# Reading mutations in a nanobody against an antitoxin protein

The target is a ribbon-helix-helix domain protein, the antitoxin component of a toxin-antitoxin system; its sequence here may cover only one domain. The site spans loops and helical residues, mixing charged and hydrophobic side chains.

Target sequence: MEKKIKTGEKEVKMVSIKVTEDFLDKFDLSVRYEAGTVLEFDEERAQDVVGRGLAEYAEPELPQG

Starting nanobody (VHH): QVQLVQSGGGLVQAGGSLRLSCAASVRISSTYDMGWYRQAPGKQRELVADISRRGRIYYADSGKGRFTISRDNAKNTVYLQMNRLKPEDTAVYYCHAYKPGPDADEAWGQGTQVTVSS

In silico complex, binder last:
Amino acid sequence: MEKKIKTGEKEVKMVSIKVTEDFLDKFDLSVRYEAGTVLEFDEERAQDVVGRGLAEYAEPELPQG
Amino acid sequence: QVQLVQSGGGLVQAGGSLRLSCAASVRISSTYDMGWYRQAPGKQRELVADISRRGRIYYADSGKGRFTISRDNAKNTVYLQMNRLKPEDTAVYYCHAYKPGPDADEAWGQGTQVTVSS
């Protein structure tokens, strides 16, 4: 099941990724993501970093009651 | 630390073209993520385009379709070709480099002014 966070009338799909090589957040260069870290990115950002070989998709957290 | 030397800015009329260059002191292919950022007066620095260490490219919406980032591995140089320039493209443009790992390295170029007159 895909984790979704709604912001007003726009849907922002969040996906989990596991960082495989360190990289800086291109939109905020003060932030560094380290290999081994599991993060949640929006779908477009996740596709970018996975396509760059810097991360891989991880299993999303399942909501439990 | 890598050193980045920029060139190619200047004054150009709207609709014109410029090519910015960013020459690195060391090999950057397969090793450094490279990016172009810009800062207009009174605004925060923003991403324009980047090219990852493996060559994958991203363009910010502001220049998508008009700007092209490229890398010449033999010259250790990254370029930004800017076509159909608009007055809102006026800014100081900076190149940025990052290498990960235990010997992480990060640097900025000195900046180059691009001025687009209407």
């Amino acid at each position: 099941m895909e984790k979704k966070i709604k912001t007003g009338e726009k849907e922002v799909k969040m996906v989990s990724i596991k960082v495989t090589e360190d990289f800086l957040d291109k939109f905020d260069l003060s932030v560094r993501y380290e290999a081994g870290t599991v993060l949640e990115f929006d779908e477009e950002r996740a596709q970018d970093v996975v396509g760059r070989g810097l991360a891989e998709y991880a299993e999303p957290e399942l909501p439990q009651g | 630390q890598v050193q980045l030397v920029q060139s190619g800015g200047g004054l150009v009329q709207a609709g014109g073209s410029l090519r910015l260059s960013c020459a690195a002191s060391v090999r950057i292919s397969s090793t450094y993520d490279m990016g172009w950022y810009r800062q207009a007066p009174g605004k925060q620095r923003e991403l324009v385009a980047d090219i990852s260490r493996r060559g994958r490219i991203y363009y910010a919406d502001s220049g998508k379709g008009r700007f092209t980032i490229s890398r010449d591995n033999a010259k250790n140089t990254v370029y930004l070709q800017m076509n159909r320039l608009k007055p809102e493209d006026t800014a100081v443009y900076y190149c940025h480099a990052y290498k990960p790992g235990p010997d992480a390295d990060e640097a900025w170029g000195q900046g180059t002014q691009v001025t687009v007159s209407s």

All structures and binding effects here are computed and would need experiments to confirm them. Numbering is sequential along each chain, with no antibody scheme. Every mutation is in the binder, and each variant is built on and compared with the incumbent, the best design so far.

## Arg56Tyr + Pro100Asn

Does this pair sacrifice predicted binding strength?

Result: No, predicted strength is roughly preserved. In CDR2, Tyr56 keeps arginine's contacts with target Gly51 and Arg52 and adds Asp48. In CDR3, position 100 trades target Asp22 for Glu21 and Leu54. The rearrangement brings no clear benefit, so the starting design stays.

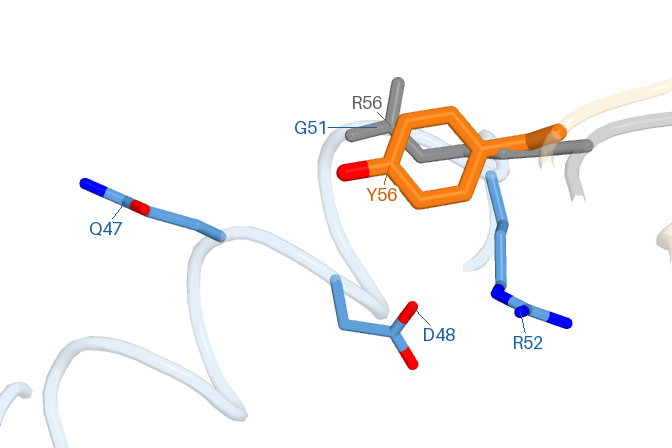
Arg56Tyr near target Asp48, Gly51 and Arg52, with the old side chain gray, the new one orange and target residues blue. Here and below, any dashes link polar atoms that lie close in one sampled model; the text goes by what most predictions agree on, which may be fewer bonds.

## Arg53Lys + Tyr58Gln

Is this variant predicted to bind more tightly than the incumbent?

Result: No, it is expected to bind far less tightly. Binder Arg53 had a salt bridge to target Glu21 and a hydrogen bond to the Asp22 backbone, while binder Tyr58 lay against target Lys26 and Phe27. The variant cannot be placed reliably, and either mutation could be responsible.

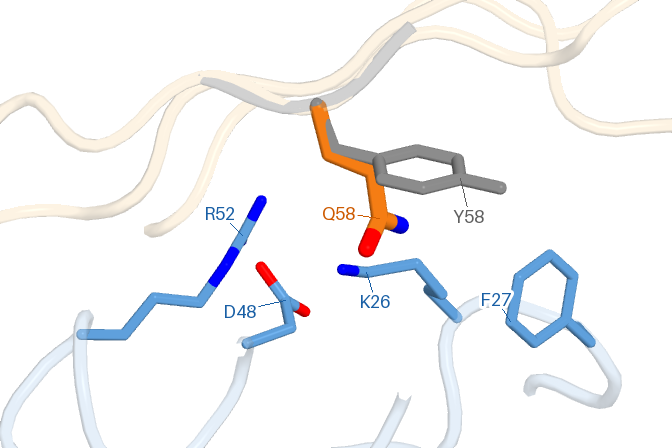
Tyr58Gln, overlaid on the incumbent's pose, near target Lys26 and Phe27.

## Asp50Asn + Tyr98Val

Is computed binding increased, decreased or unchanged by this pair?

Result: Computed binding is greatly decreased. Binder Asp50 had paired with target Lys26 and Arg52, and binder Tyr98 had covered target Phe23 and Leu24. No dependable pose emerges, but losing both a charge and an aromatic ring plausibly costs those interactions.

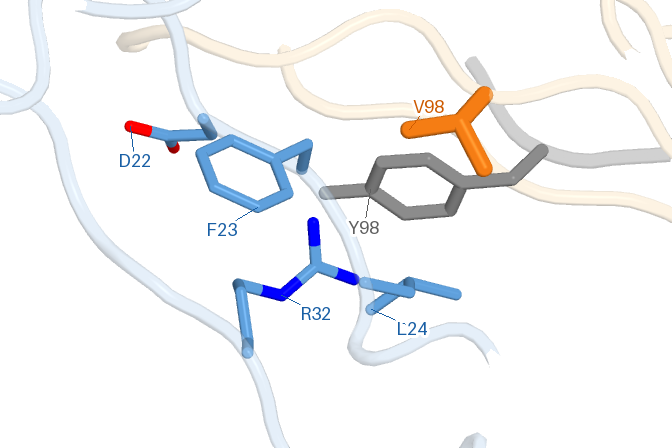
Tyr98Val near target Phe23 and Leu24.

## Arg56Gln

Is modelled binding enhanced by Arg56Gln?

Result: Yes, modelled binding is enhanced, and this variant becomes the incumbent. Arginine merely rested against target Gly51 and Arg52. Glutamine hydrogen-bonds to both backbones and still packs against Arg52. Those bonds probably help, as may removing a positive charge beside the target's arginine.

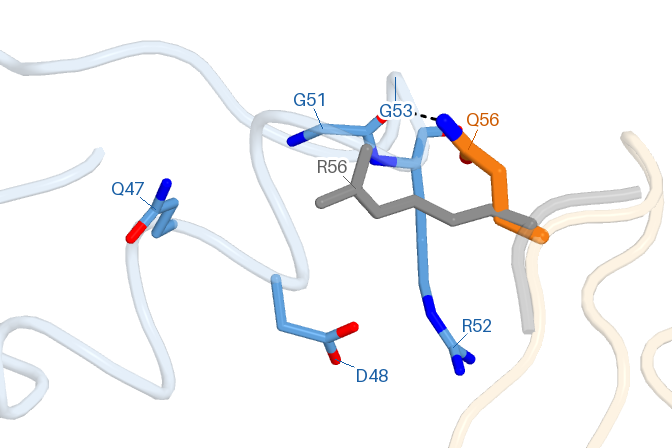
Arg56Gln near target Asp48, Gly51 and Arg52.

## Asp50Tyr + Arg53Lys + Gln56Trp

What is this trio's predicted effect on binding?

Result: Negative, with a large predicted loss. The mutations replace the binder's Asp50 and Arg53, which form salt bridges to target Arg52 and Glu21 respectively, along with the newly bonded Gln56. Without a trustworthy pose, their effects cannot be separated.

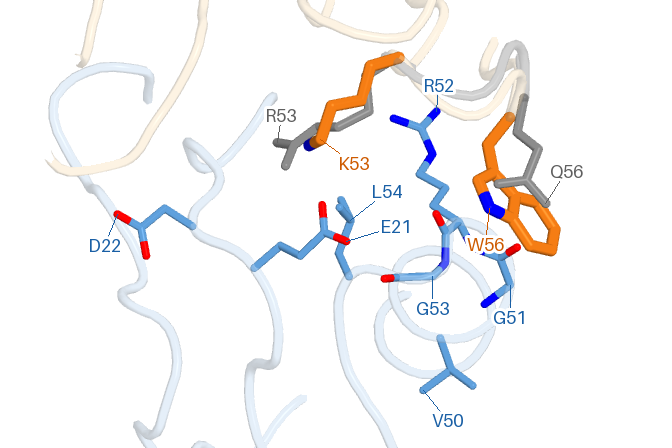
Gln56Trp and Arg53Lys, overlaid on the incumbent's pose, near target Glu21, Gly51 and Arg52.

## Ala104Met

Does Ala104Met sacrifice predicted binding strength?

Result: Yes, much of the predicted strength is sacrificed. Alanine had no stable contact, whereas methionine reaches target Asp22, Phe23 and Leu24. Elsewhere, binder Asp33 and Asp50 gain salt bridges, but binder Arg53 exchanges target Glu21, Asp22 and Leu54 for the Arg52 backbone. That displacement may outweigh the gains.

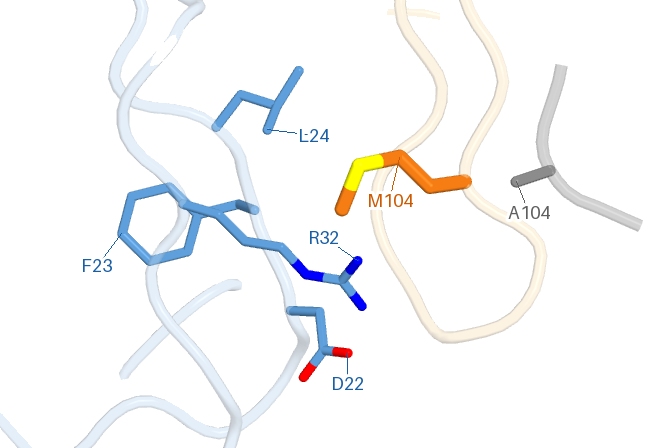
Ala104Met near target Asp22, Phe23 and Leu24, with the incumbent overlaid on the new pose.

## Arg53Trp

Is Arg53Trp expected to bind more tightly than the incumbent?

Result: No, far less tightly in the prediction, and with no reliable pose. This single mutation shows that position 53 matters. Tryptophan is bulky and uncharged, so it cannot reproduce the salt bridge to target Glu21 and may fit poorly beside Asp22 and Leu54.

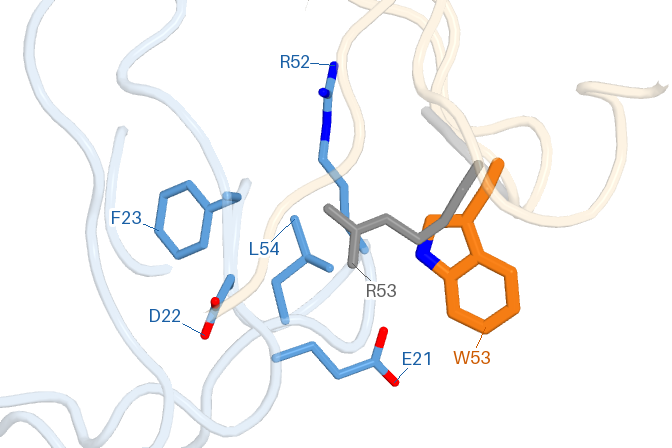
Arg53Trp, overlaid on the incumbent's pose, near target Glu21, Asp22 and Leu54.

## Pro102Arg

Does Pro102Arg leave computed binding increased, decreased or unchanged?

Result: Computed binding is decreased. Proline made no lasting contact, and arginine only grazes target Asp22 and Arg32. As with Ala104Met, binder Asp33 and Asp50 gain salt bridges while Arg53 loses target Glu21, Asp22 and Leu54, suggesting an indirect cost.

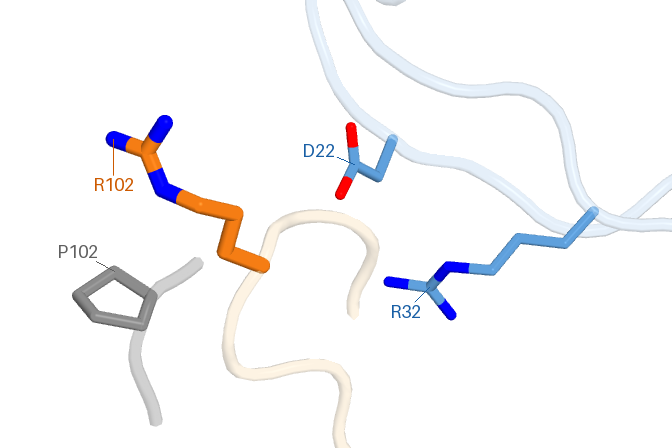
Pro102Arg near target Asp22 and Arg32, with the incumbent overlaid on the new pose.

## Arg53Ser + Arg54Asn

Does this pair enhance modelled binding?

Result: No, modelled binding is sharply diminished. Both binder arginines had formed salt bridges with target Glu21 and hydrogen bonds to the target backbone. Shorter, neutral side chains probably cannot sustain that network, although the variant's pose is uncertain.

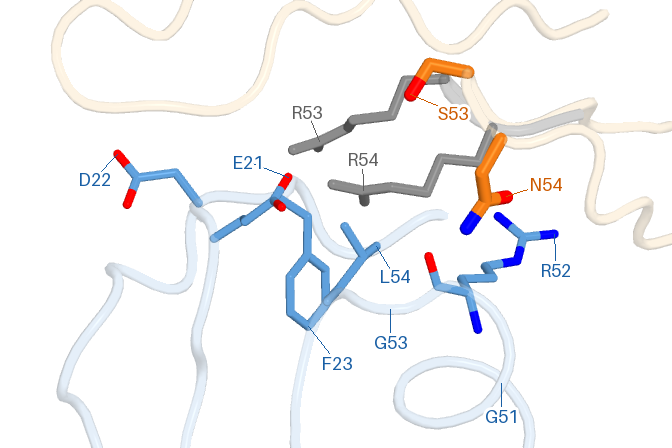
Arg53Ser and Arg54Asn, overlaid on the incumbent's pose, near target Glu21, Asp22 and Arg52.

## Asp33Glu + Tyr58Pro + Pro102Arg

How do these mutations affect predicted binding?

Result: Positively, and the predicted gain makes this the incumbent. In CDR1, Asp33 only brushed target Phe23, whereas the longer Glu33 forms a salt bridge with target Arg52. Position 58 moves from target Lys26 and Phe27 to Asp48 and Arg52, and binder Arg102 again makes only glancing contact.

Binder Asp50 regains target Lys26 but approaches the like-charged Asp48, and binder Tyr98 bonds to the target's Leu24 backbone. Binder Arg53 loses target Asp22 and Leu54, and binder Arg54 loses target Glu21. No single mutation can be credited.

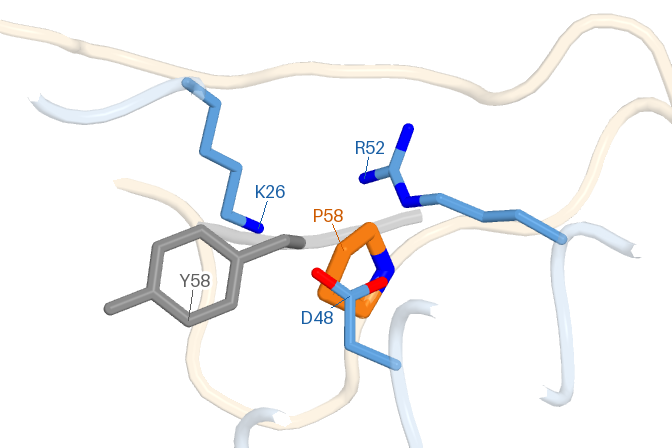
Tyr58Pro near target Lys26, Asp48 and Arg52, with the earlier binder overlaid on the new pose.

## Arg53Tyr + Pro58Tyr + Glu106Met

Does this trio sacrifice predicted binding strength?

Result: Yes, predicted strength falls steeply. Arg53 had bonded to the backbone of target Gly53, while Tyr53 scarcely reaches target Arg52. Tyr58 recovers target Lys26 and Phe27, position 106 stays marginal, and Gln56 loses its bond to target Gly51. Replacing Arg53 is a plausible cause, though it is not isolated here.

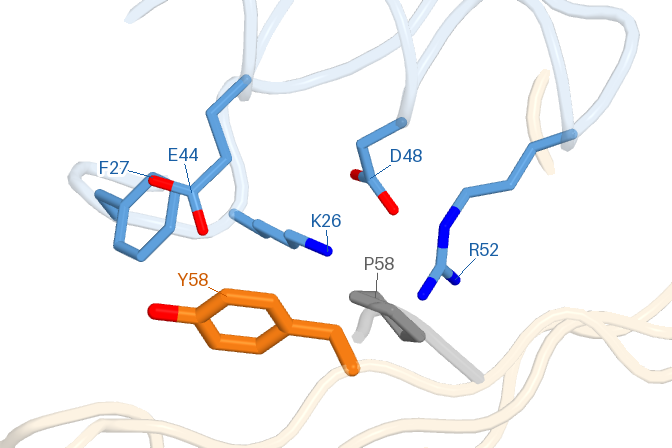
Pro58Tyr near target Lys26, Phe27 and Asp48.

## Asp50Met + Tyr98His

Is this variant predicted to bind more tightly than the incumbent?

Result: No, predicted binding is far weaker. His98 preserves tyrosine's contacts with target Phe23 and Leu24, including the backbone bond. Met50 touches target Lys26 and Arg52 but cannot form salt bridges. Losing these probably costs more than is gained by relieving repulsion from target Asp48.

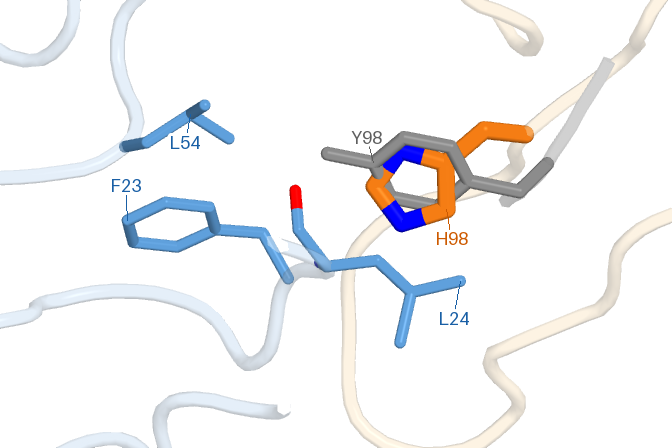
Tyr98His near target Phe23, Leu24 and Leu54.

## Asp50Glu + Tyr98Trp

Is computed binding increased, decreased or unchanged by these mutations?

Result: Computed binding is greatly decreased. Glu50 keeps the salt bridges to target Lys26 and Arg52. Trp98 still meets target Phe23 and Leu24 but loses the backbone bond, while binder Gly101 gains a bond to target Arg32. These modest changes do not explain so large a drop.

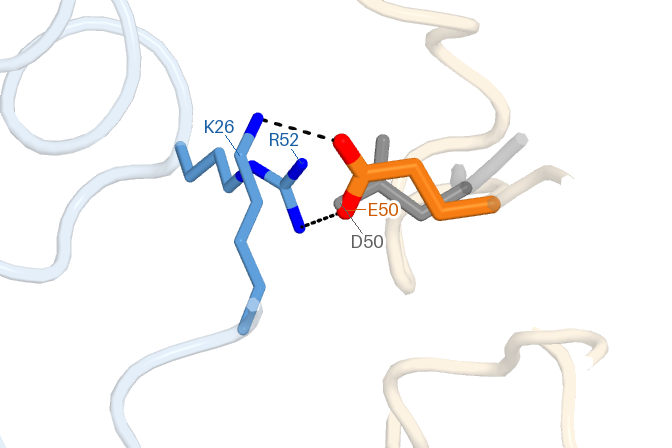
Asp50Glu near target Lys26 and Arg52.

## Arg53Gly + Arg102Ile

Is modelled binding enhanced by this pair?

Result: No, modelled binding is much diminished. With glycine, binder position 53 loses its backbone partner, target Gly53, and may make CDR2 more flexible. Ile102 skims target Asp22 and Arg32 just as arginine did.

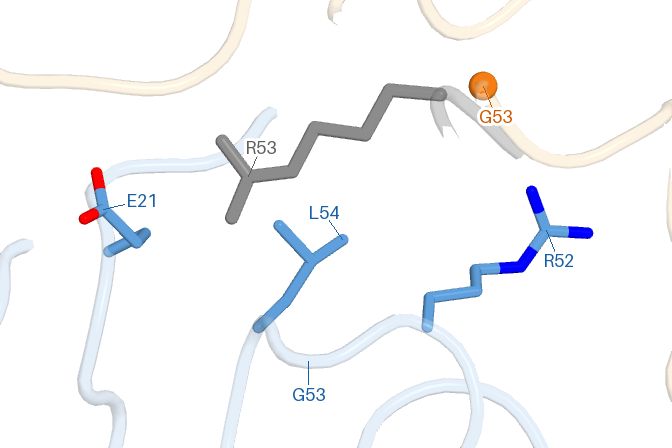
Arg53Gly near target Glu21, Gly53 and Leu54.

## Arg53Gly + Arg102Pro

What is this pair's predicted effect on binding?

Result: Negative, and strongly so in the prediction. Binder Gly53 again lacks stable contact, Pro102 remains peripheral, and binder Tyr59 picks up target Lys26. Large losses with either replacement at 102 point toward the shared Arg53Gly, although both variants also remove Arg102.

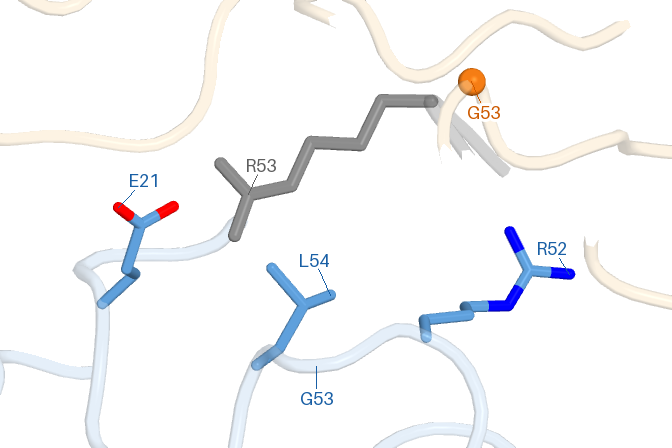
Arg53Gly beside target Glu21, Arg52 and Gly53.

## Arg54Tyr + Pro58Tyr

Does this pair sacrifice predicted binding strength?

Result: No, predicted strength improves, and this variant becomes the incumbent. Tyr54 has less contact with target Arg52 than arginine had, while Tyr58 leaves target Asp48 and Arg52 for Lys26 and Phe27. Binder Gln56 swaps its bond to target Gly51 for bonds to the backbone and side chain of Asp48, which binder Asp50 no longer crowds. Restored aromatic packing and reduced repulsion may both contribute.

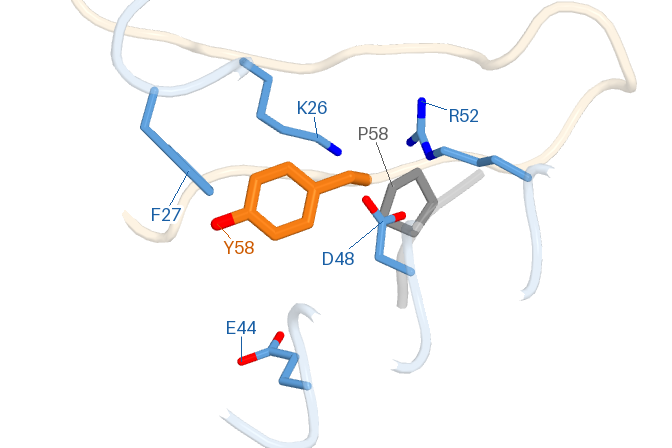
Pro58Tyr near target Lys26, Phe27, Asp48 and Arg52.

## What this target wants

The best design overall carries Asp33Glu + Arg54Tyr + Arg56Gln + Pro102Arg, with the original Tyr58 restored. It is predicted to bind far better than the start, and its interface is modelled with confidence.

Final sequence: QVQLVQSGGGLVQAGGSLRLSCAASVRISSTYEMGWYRQAPGKQRELVADISRYGQIYYADSGKGRFTISRDNAKNTVYLQMNRLKPEDTAVYYCHAYKPGRDADEAWGQGTQVTVSS

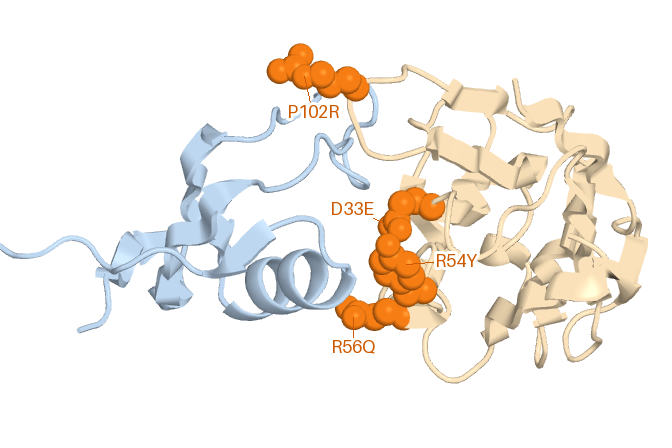
The whole final complex, with the target pale blue, the binder pale orange and side chains that differ from the start as orange spheres.

The predictions favor matched charges: binder Glu33 and Asp50 facing target Arg52, with Asp50 also serving target Lys26, and binder Arg53 reaching target Glu21 and the Gly53 backbone. At binder position 56, they prefer a neutral, hydrogen-bonding glutamine.

They also favor aromatic packing, with binder Tyr58 against target Lys26 and Phe27 and binder Tyr98 against target Phe23 and Leu24. Binder Tyr37, His96 and Trp108 surround target Leu29, though these positions are never varied.

The predictions argue against replacing binder Arg53, Asp50 or Tyr98, even conservatively, although only Arg53 is tested alone. They also disfavor methionine at binder position 104, where added contact comes with a disturbed Arg53.